Interviewer: The target is a putative RNase H-like HicB family nuclease: MREYLVIFERAADGGWGAYAPDLPGLGVVGDTREEADTLIREGIALHIAGLHEDGLPIPEPVTTAERIAIAA

The starting binder is a nanobody: QVQLQESGGGLVQAGGSLRLSCTTSGFNSNRPFLSWFRQAPGEEREFVGAISESIGFTDYADSVKGRFTISRDNAKNTFYLQMNSLKTEDTAVYYCAASNLYIRTSDGLRQYKYWGQGTQVTVSS

The two are predicted to dock like this:
């Protein structure tokens, strides 16, 4: 079982995008955060299956993220 | 009832330029990934390029990078493929496609649920 970091970003048009830094060549867009969440989960599974079917290495999940509090 | 329609194909000399259009309809407020593919006789359909302006995304196949540009006119629900410095190897039927999911692997073609009917581009030497 592998866990990949997913980044969700508010799009300029008010929708949402998502991607995984350790899985290049994959991205999703949705009208809501919930839709983007659903799509990226499906997308990761399909992307990894495609890498396997193509005989390509599955990248290791090496990226982490942190929120840093700063004084305003 | 998503629909895509390509236009602008034709015969052009090598070194020339051509602009293809893809008119889209039936999408909600969502702005999906919009992609161009092409298929030469006897070959499998191959990726040319994709755009999503909503997240500032573009991607191009190595074989067309620097020569082809994708752009969109949101007011007209149209996106374009500007093809410059054309080569005989660029001869193919060009298709536009749309999806909320972008995948670059061989399985990615199965993710495109909406396709146009294609427009022929012929590059003569």
């Amino acid at each position: 079982m592998r866990e990949y970091l997913v980044i969700f970003e508010r799009a300029a048009d008010g929708g949402w995008g998502a991607y995984a830094p350790d899985l290049p060549g994959l991205g999703v867009v949705g009208d809501t955060r919930e839709e983007a969440d659903t799509l990226i989960r499906e997308g990761i599974a399909l992307h990894i299956a495609g890498l396997h079917e193509d005989g390509l290495p599955i990248p290791e999940p090496v990226t982490t993220a942190e929120r840093i509090a700063i004084a305003a | 009832q998503v629909q895509l329609q390509e236009s602008g194909g034709g015969l052009v000399q090598a070194g020339g330029s051509l602009r293809l259009s893809c008119t889209t309809s039936g999408f909600n407020s969502n702005r999906p990934f919009l992609s161009w593919f092409r298929q030469a006789p006897g070959e499998e359909r191959e990726f040319v390029g994709a755009i999503s302006e909503s997240i500032g995304f573009t991607d191009y196949a190595d074989s067309v990078k620097g020569r082809f540009t994708i752009s969109r006119d949101n007011a007209k629900n149209t996106f374009y493929l500007q093809m410059n410095s054309l080569k005989t190897e660029d001869t193919a039927v060009y298709y536009c496609a749309a999806s909320n999911l972008y995948i670059r692997t061989s399985d990615g073609l199965r993710q495109y649920k909406y396709w146009g009917q294609g427009t022929q581009v012929t590059v003569s030497s």

How does it sit?

Designer: Every structure here is computed, and every effect comes from comparing predicted interfaces, with nothing measured. Numbering runs sequentially along each chain, without an antibody scheme. The binder's CDR3 pairs backbone to backbone with target Gly25, Gly27 and Val29, along a strand and the loop before it, and also lies against the helix bearing target Leu46 and Asp54. CDR1 and CDR2 touch the same strand.

Interviewer: Binder Asn100 pairs with target Val29, while binder Tyr102 pairs with target Gly27 and rests against it and Gly25. Would Asn100Gln with Tyr102Phe be preferred over the start?

Designer: No, neither design is predicted to bind better. Both pairings survive, and the glutamine adds hydrogen bonds to target Glu35 and the Val29 backbone while touching Leu39. The phenylalanine loses the packing against Gly27, and contacts with target Gly50 and Glu53 disappear, so gains and losses may cancel. The start remains the parent sequence, which only an improvement replaces.

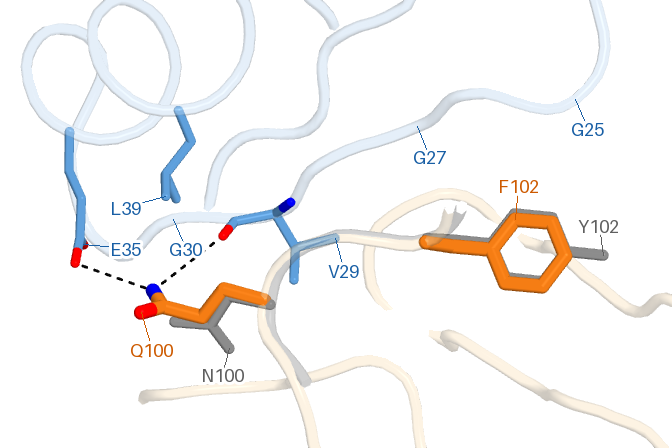
Asn100Gln and Tyr102Phe near target Gly27, Val29 and Glu35, with old side chains gray, new ones orange and target residues blue. In every panel, a dashed line is a polar contact in that particular model; the text counts only contacts that most of the models share.

Interviewer: Binder Ile55, in CDR2, touches target Val29, as binder Asn100 does. Does Ile55Leu with Asn100Ile weaken or strengthen the association?

Designer: It is predicted to weaken it. No reliable placement of the binder emerges, so contacts cannot explain the loss, and neither edit can be singled out.

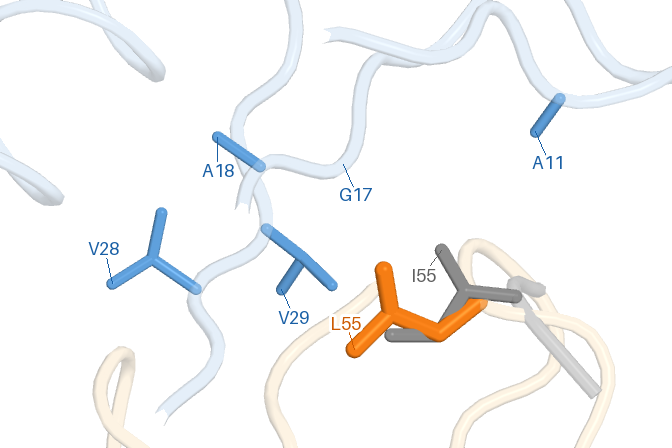
Ile55Leu near target Ala11, Val28 and Val29.

Interviewer: Binder Asp107, in CDR3, hydrogen-bonds to the backbone of target Gly50, close to Glu53. What is the expected outcome of Asp107Leu?

Designer: Probably improved binding, and the edit is carried forward. Leucine gives up the hydrogen bond and lies against target Ala49 and Gly50. It likely helps by removing repulsion with Glu53 and covering a stretch of helix whose small residues leave room for a nonpolar neighbor.

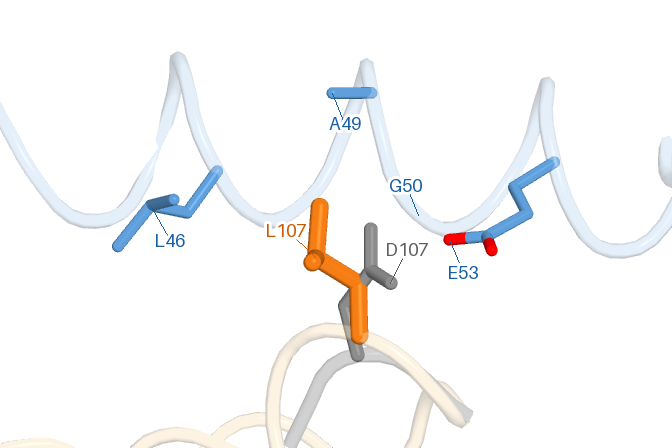
Asp107Leu near target Ala49, Gly50 and Glu53.

Interviewer: Binder Ile103 sits among target Leu26, Gly43, Leu46 and His47. Would Ile103Thr be preferred over the parent sequence?

Designer: Yes, it is predicted to bind better, and it is kept. Threonine lets go of Leu26 and Gly43, but still touches Leu46 and now hydrogen-bonds to His47. A side chain with both a methyl and a hydroxyl seems to suit this partly polar spot.

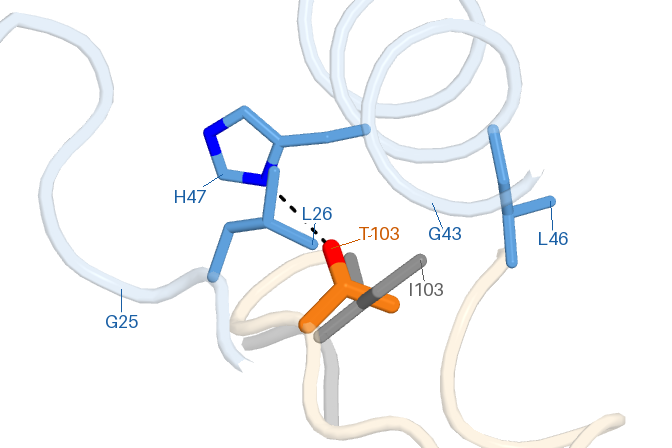
Ile103Thr near target Leu26, Leu46 and His47.

Interviewer: Binder Leu101 reaches between strand and helix, touching target Val28, Gly43 and Leu46. Does Leu101Ile weaken or strengthen the association?

Designer: It strengthens the modelled association and joins the parent sequence. Isoleucine keeps Val28 and Gly43 and trades Leu46 for target Leu39. Binder Asn100 also reaches Leu39, and binder Thr105 meets target His47, though a salt bridge to target Glu53 goes. Leucine and isoleucine are the same size, so branching nearer the backbone presumably fits better.

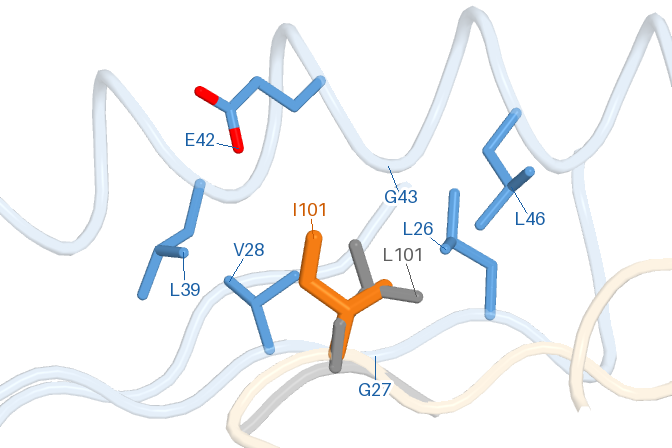
Leu101Ile near target Val28, Leu39 and Gly43.

Interviewer: With that isoleucine against target Val28, Leu39 and Gly43, what is expected of Ile101Asn?

Designer: Probably greatly diminished binding. Asparagine retains only Val28, and binder Asn100 loses touch with Leu39. The likely cost is putting a polar amide in a greasy groove that offers it no hydrogen bond in exchange for the water it sheds.

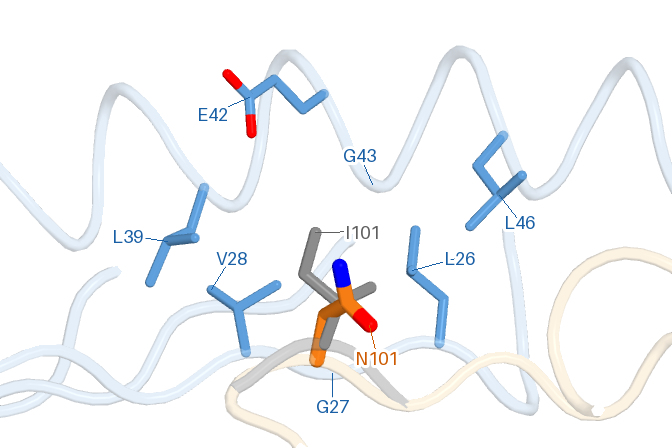
Ile101Asn near target Val28, Leu39 and Gly43.

Interviewer: Binder Ile101 fills that groove, and binder Gln111, late in CDR3, leans on target Leu46. Would Ile101Gly with Gln111Glu be preferred?

Designer: No, the parent sequence is predicted to bind far better. The variant has no dependable bound arrangement. Glycine would plausibly empty the groove and loosen the loop, but its effect cannot be separated from that of the new charge.

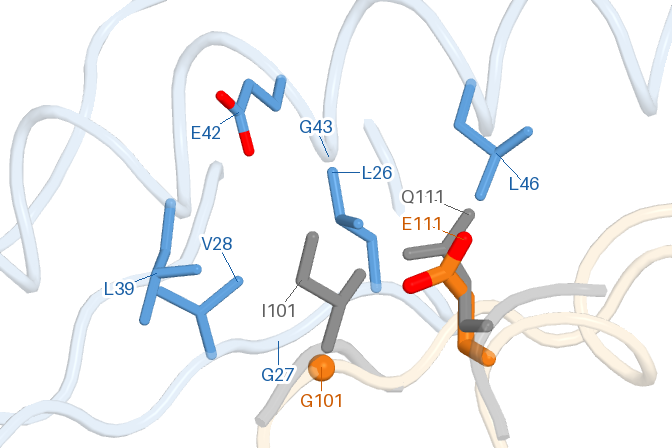
Ile101Gly and Gln111Glu near target Val28, Glu42 and Leu46.

Interviewer: In CDR1, binder Phe33 covers target Gly27, Val28 and Val29. Does Phe33Gln weaken or strengthen the association?

Designer: It weakens it in the prediction. Glutamine touches Val29 and hydrogen-bonds to the Gly27 backbone, but leaves Val28, and binder Arg31 loses its salt bridge to target Asp31. The new bond apparently cannot replace a broad ring lying across the strand.

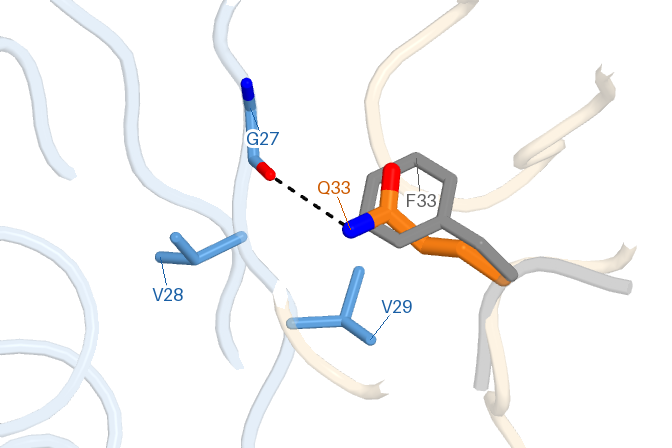
Phe33Gln near target Gly27, Val28 and Val29.

Interviewer: Binder Arg31 forms salt bridges with target Asp13 and Asp31 and touches Gly15 and Val29. What is the expected outcome of Arg31Phe?

Designer: Probably diminished binding. Phenylalanine finds no lasting contact with the target. This acidic patch likely needs the positive charge and hydrogen-bond donors that arginine supplies.

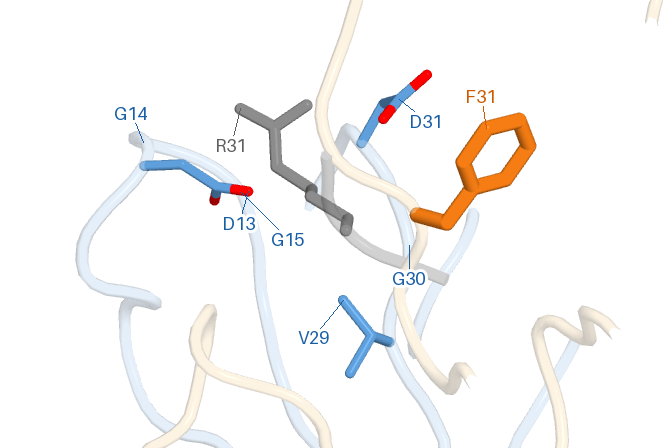
Arg31Phe near target Asp13 and Asp31.

Interviewer: Binder Arg104, in CDR3, lies against target Gly25, backbone bonded to backbone. Would Arg104Lys be preferred over the parent sequence?

Designer: No, predicted binding is about the same, so arginine stays. Lysine makes the same contacts, probably because a backbone bond asks little of the side chain.

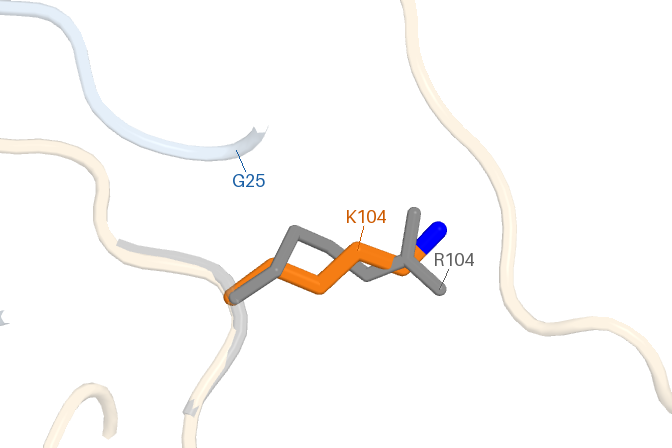
Arg104Lys near target Gly25.

Interviewer: Binder Ser106 hydrogen-bonds to target Asp54 through both backbone and side chain. Does Ser106Pro weaken or strengthen the association?

Designer: The computed association weakens. Proline touches Asp54 without either bond, and binder Leu107 slips off target Leu46. Proline has neither a backbone NH nor a hydroxyl to offer the carboxylate, which likely explains the loss.

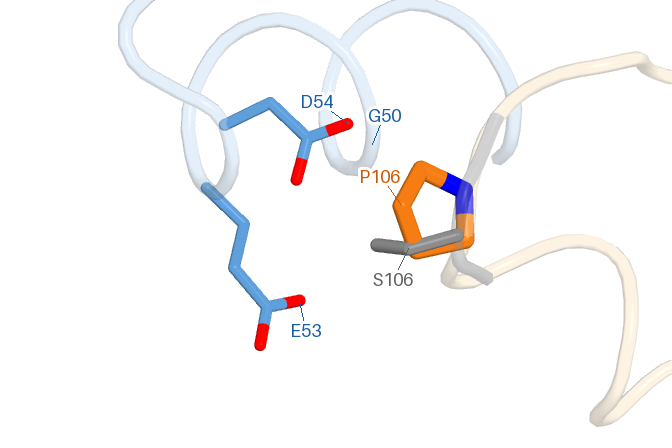
Ser106Pro near target Gly50, Glu53 and Asp54.

Interviewer: Binder Thr105 nestles against target His47, Gly50 and Leu51. What is expected of Thr105Ser?

Designer: Probably weaker binding. Serine keeps only Gly50. It retains the hydroxyl but lacks the methyl, suggesting that the methyl helps seat this residue on the helix.

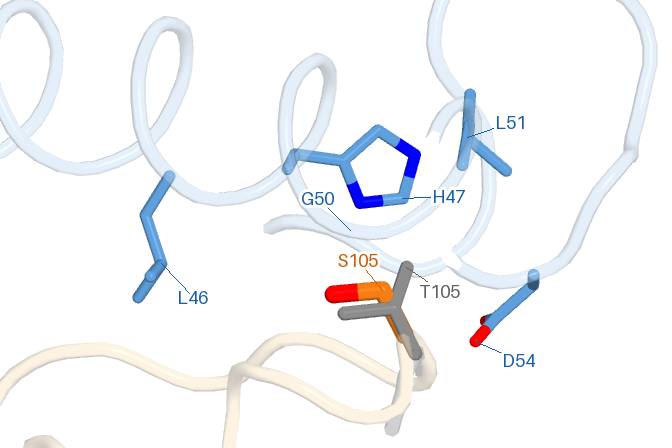
Thr105Ser near target His47, Gly50 and Leu51.

Interviewer: Take that threonine on the helix together with binder Ile101, between target Val28 and Leu39. Would Ile101Tyr with Thr105Leu be preferred?

Designer: No, the prediction favors the parent sequence by a wide margin. The binder's position is too uncertain to read contacts from. Tyrosine may be too bulky for the groove, but either edit could contribute.

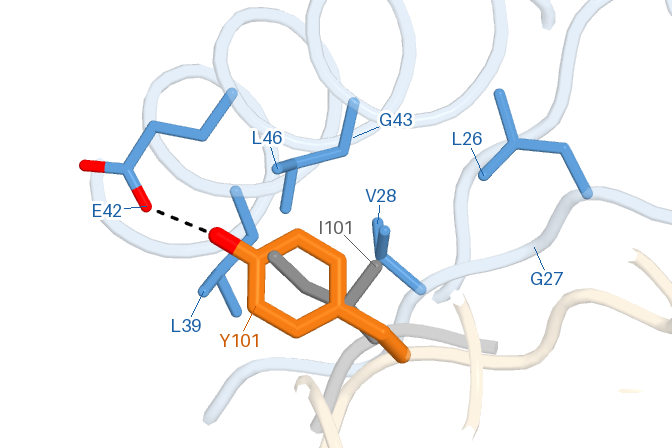
Ile101Tyr near target Val28, Leu39 and Gly43.

Interviewer: Binder Asn100 pairs with target Val29 and touches Leu39. Does Asn100Asp weaken or strengthen the association?

Designer: It is predicted to weaken it. Aspartate keeps those contacts but puts a negative charge near target Glu35, so repulsion is the likely cause. Binder Ser54, in CDR2, also loses a hydrogen bond to target Asp13.

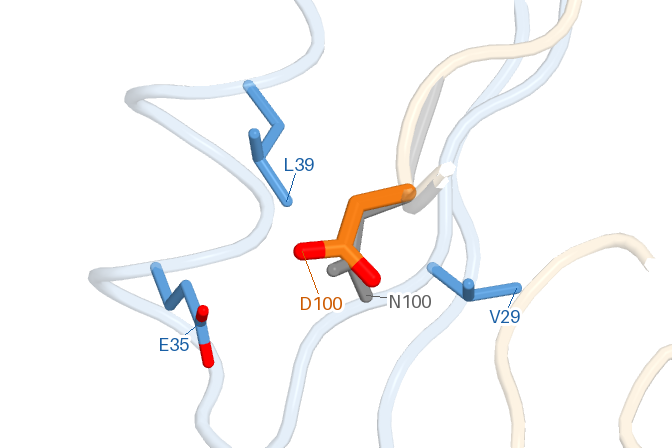
Asn100Asp near target Val29, Glu35 and Leu39.

Interviewer: Back at binder Thr105, against target His47, Gly50 and Leu51, what is expected of Thr105Leu alone?

Designer: Probably diminished binding, though less severely than with Ile101Tyr added. Leucine touches the same residues, but neighboring binder Arg104 loses its backbone bond and packing with target Gly25. The extra bulk may push the loop away. With serine apparently too small, threonine seems a close fit.

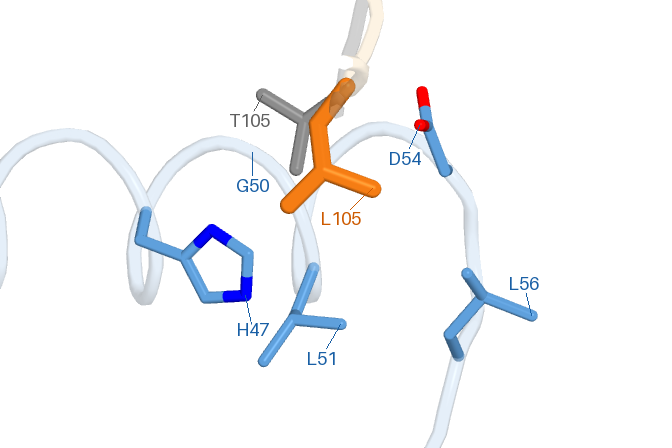
Thr105Leu near target His47, Gly50 and Leu51.

Interviewer: In the parent sequence, binder Arg104 still holds target Gly25. Would Arg104Thr be preferred?

Designer: No, neither is predicted to bind better. Threonine preserves the bond and packing, although binder Tyr102 stops touching Gly25. Arginine stays, but since lysine and threonine both match it, neither length nor charge seems important here.

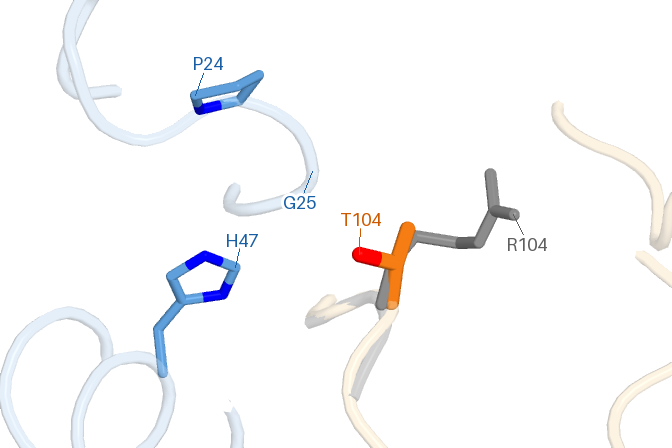
Arg104Thr near target Pro24, Gly25 and His47.

Interviewer: Binder Pro32, in CDR1, only grazes target Val29, while binder Asn100 pairs with that valine and touches target Leu39. Does Pro32Tyr with Asn100Gln weaken or strengthen the association?

Designer: It strengthens the predicted association, and both edits are kept. Tyrosine likewise just brushes Val29. Glutamine keeps the old contacts and adds hydrogen bonds to target Glu35 and the Val29 backbone. Its longer reach may help, but it brought no net gain alongside Tyr102Phe in the starting sequence, so the credit belongs to the pair.

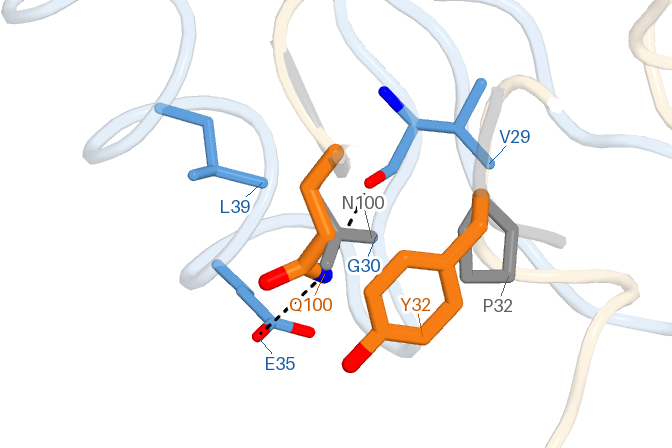
Pro32Tyr and Asn100Gln near target Val29, Glu35 and Leu39.

Interviewer: Binder Leu107 covers target Leu46, Ala49 and Gly50. What is the expected outcome of Leu107Met?

Designer: Probably unchanged binding, so leucine stays. Methionine touches only Gly50, and binder Thr103 loses contact with Leu46, at no evident cost. That suggests the earlier gain here owes more to removing aspartate's charge than to leucine's exact fit.

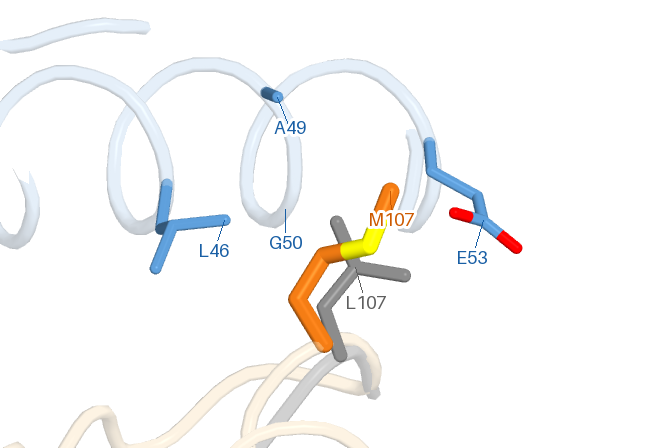
Leu107Met near target Leu46, Ala49 and Gly50.

Interviewer: Which design comes out best overall?

Designer: The one carrying Pro32Tyr, Asn100Gln, Leu101Ile, Ile103Thr and Asp107Leu. It is predicted to bind far better than the start, with a confidently modelled interface. Its sequence is: QVQLQESGGGLVQAGGSLRLSCTTSGFNSNRYFLSWFRQAPGEEREFVGAISESIGFTDYADSVKGRFTISRDNAKNTFYLQMNSLKTEDTAVYYCAASQIYTRTSLGLRQYKYWGQGTQVTVSS

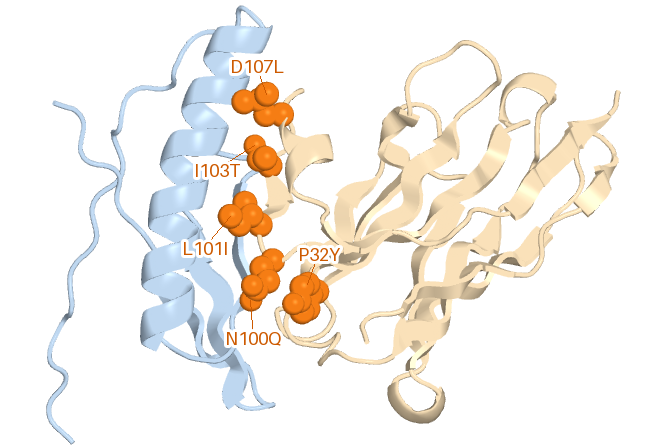
The whole final complex, with the target pale blue, the binder pale orange and side chains that differ from the start as orange spheres.

Interviewer: What does this target want from a binder?

Designer: The predictions favor a CDR3 whose backbone, at positions 100, 102 and 104, pairs with target Val29, Gly27 and Gly25, while its side chains fit the adjacent helix. Binder position 101 does best with isoleucine in the nonpolar groove. Threonine suits binder 103, where it bonds to target His47, and 105, where size seems to matter. Binder Ser106 supplies donors for target Asp54, and binder 107 prefers an uncharged, greasy side chain. A neutral amide works at binder 100, while 104 is tolerant. In CDR1, the predictions favor binder Arg31 between the target's aspartates and binder Phe33 across the strand.

They disfavor negative charge at binder 100 or 107, near the target's glutamates, along with a polar amide at 101, proline at 106, and shrinking or enlarging 105. Glycine and tyrosine at binder 101 also look risky, although each appears only alongside another edit.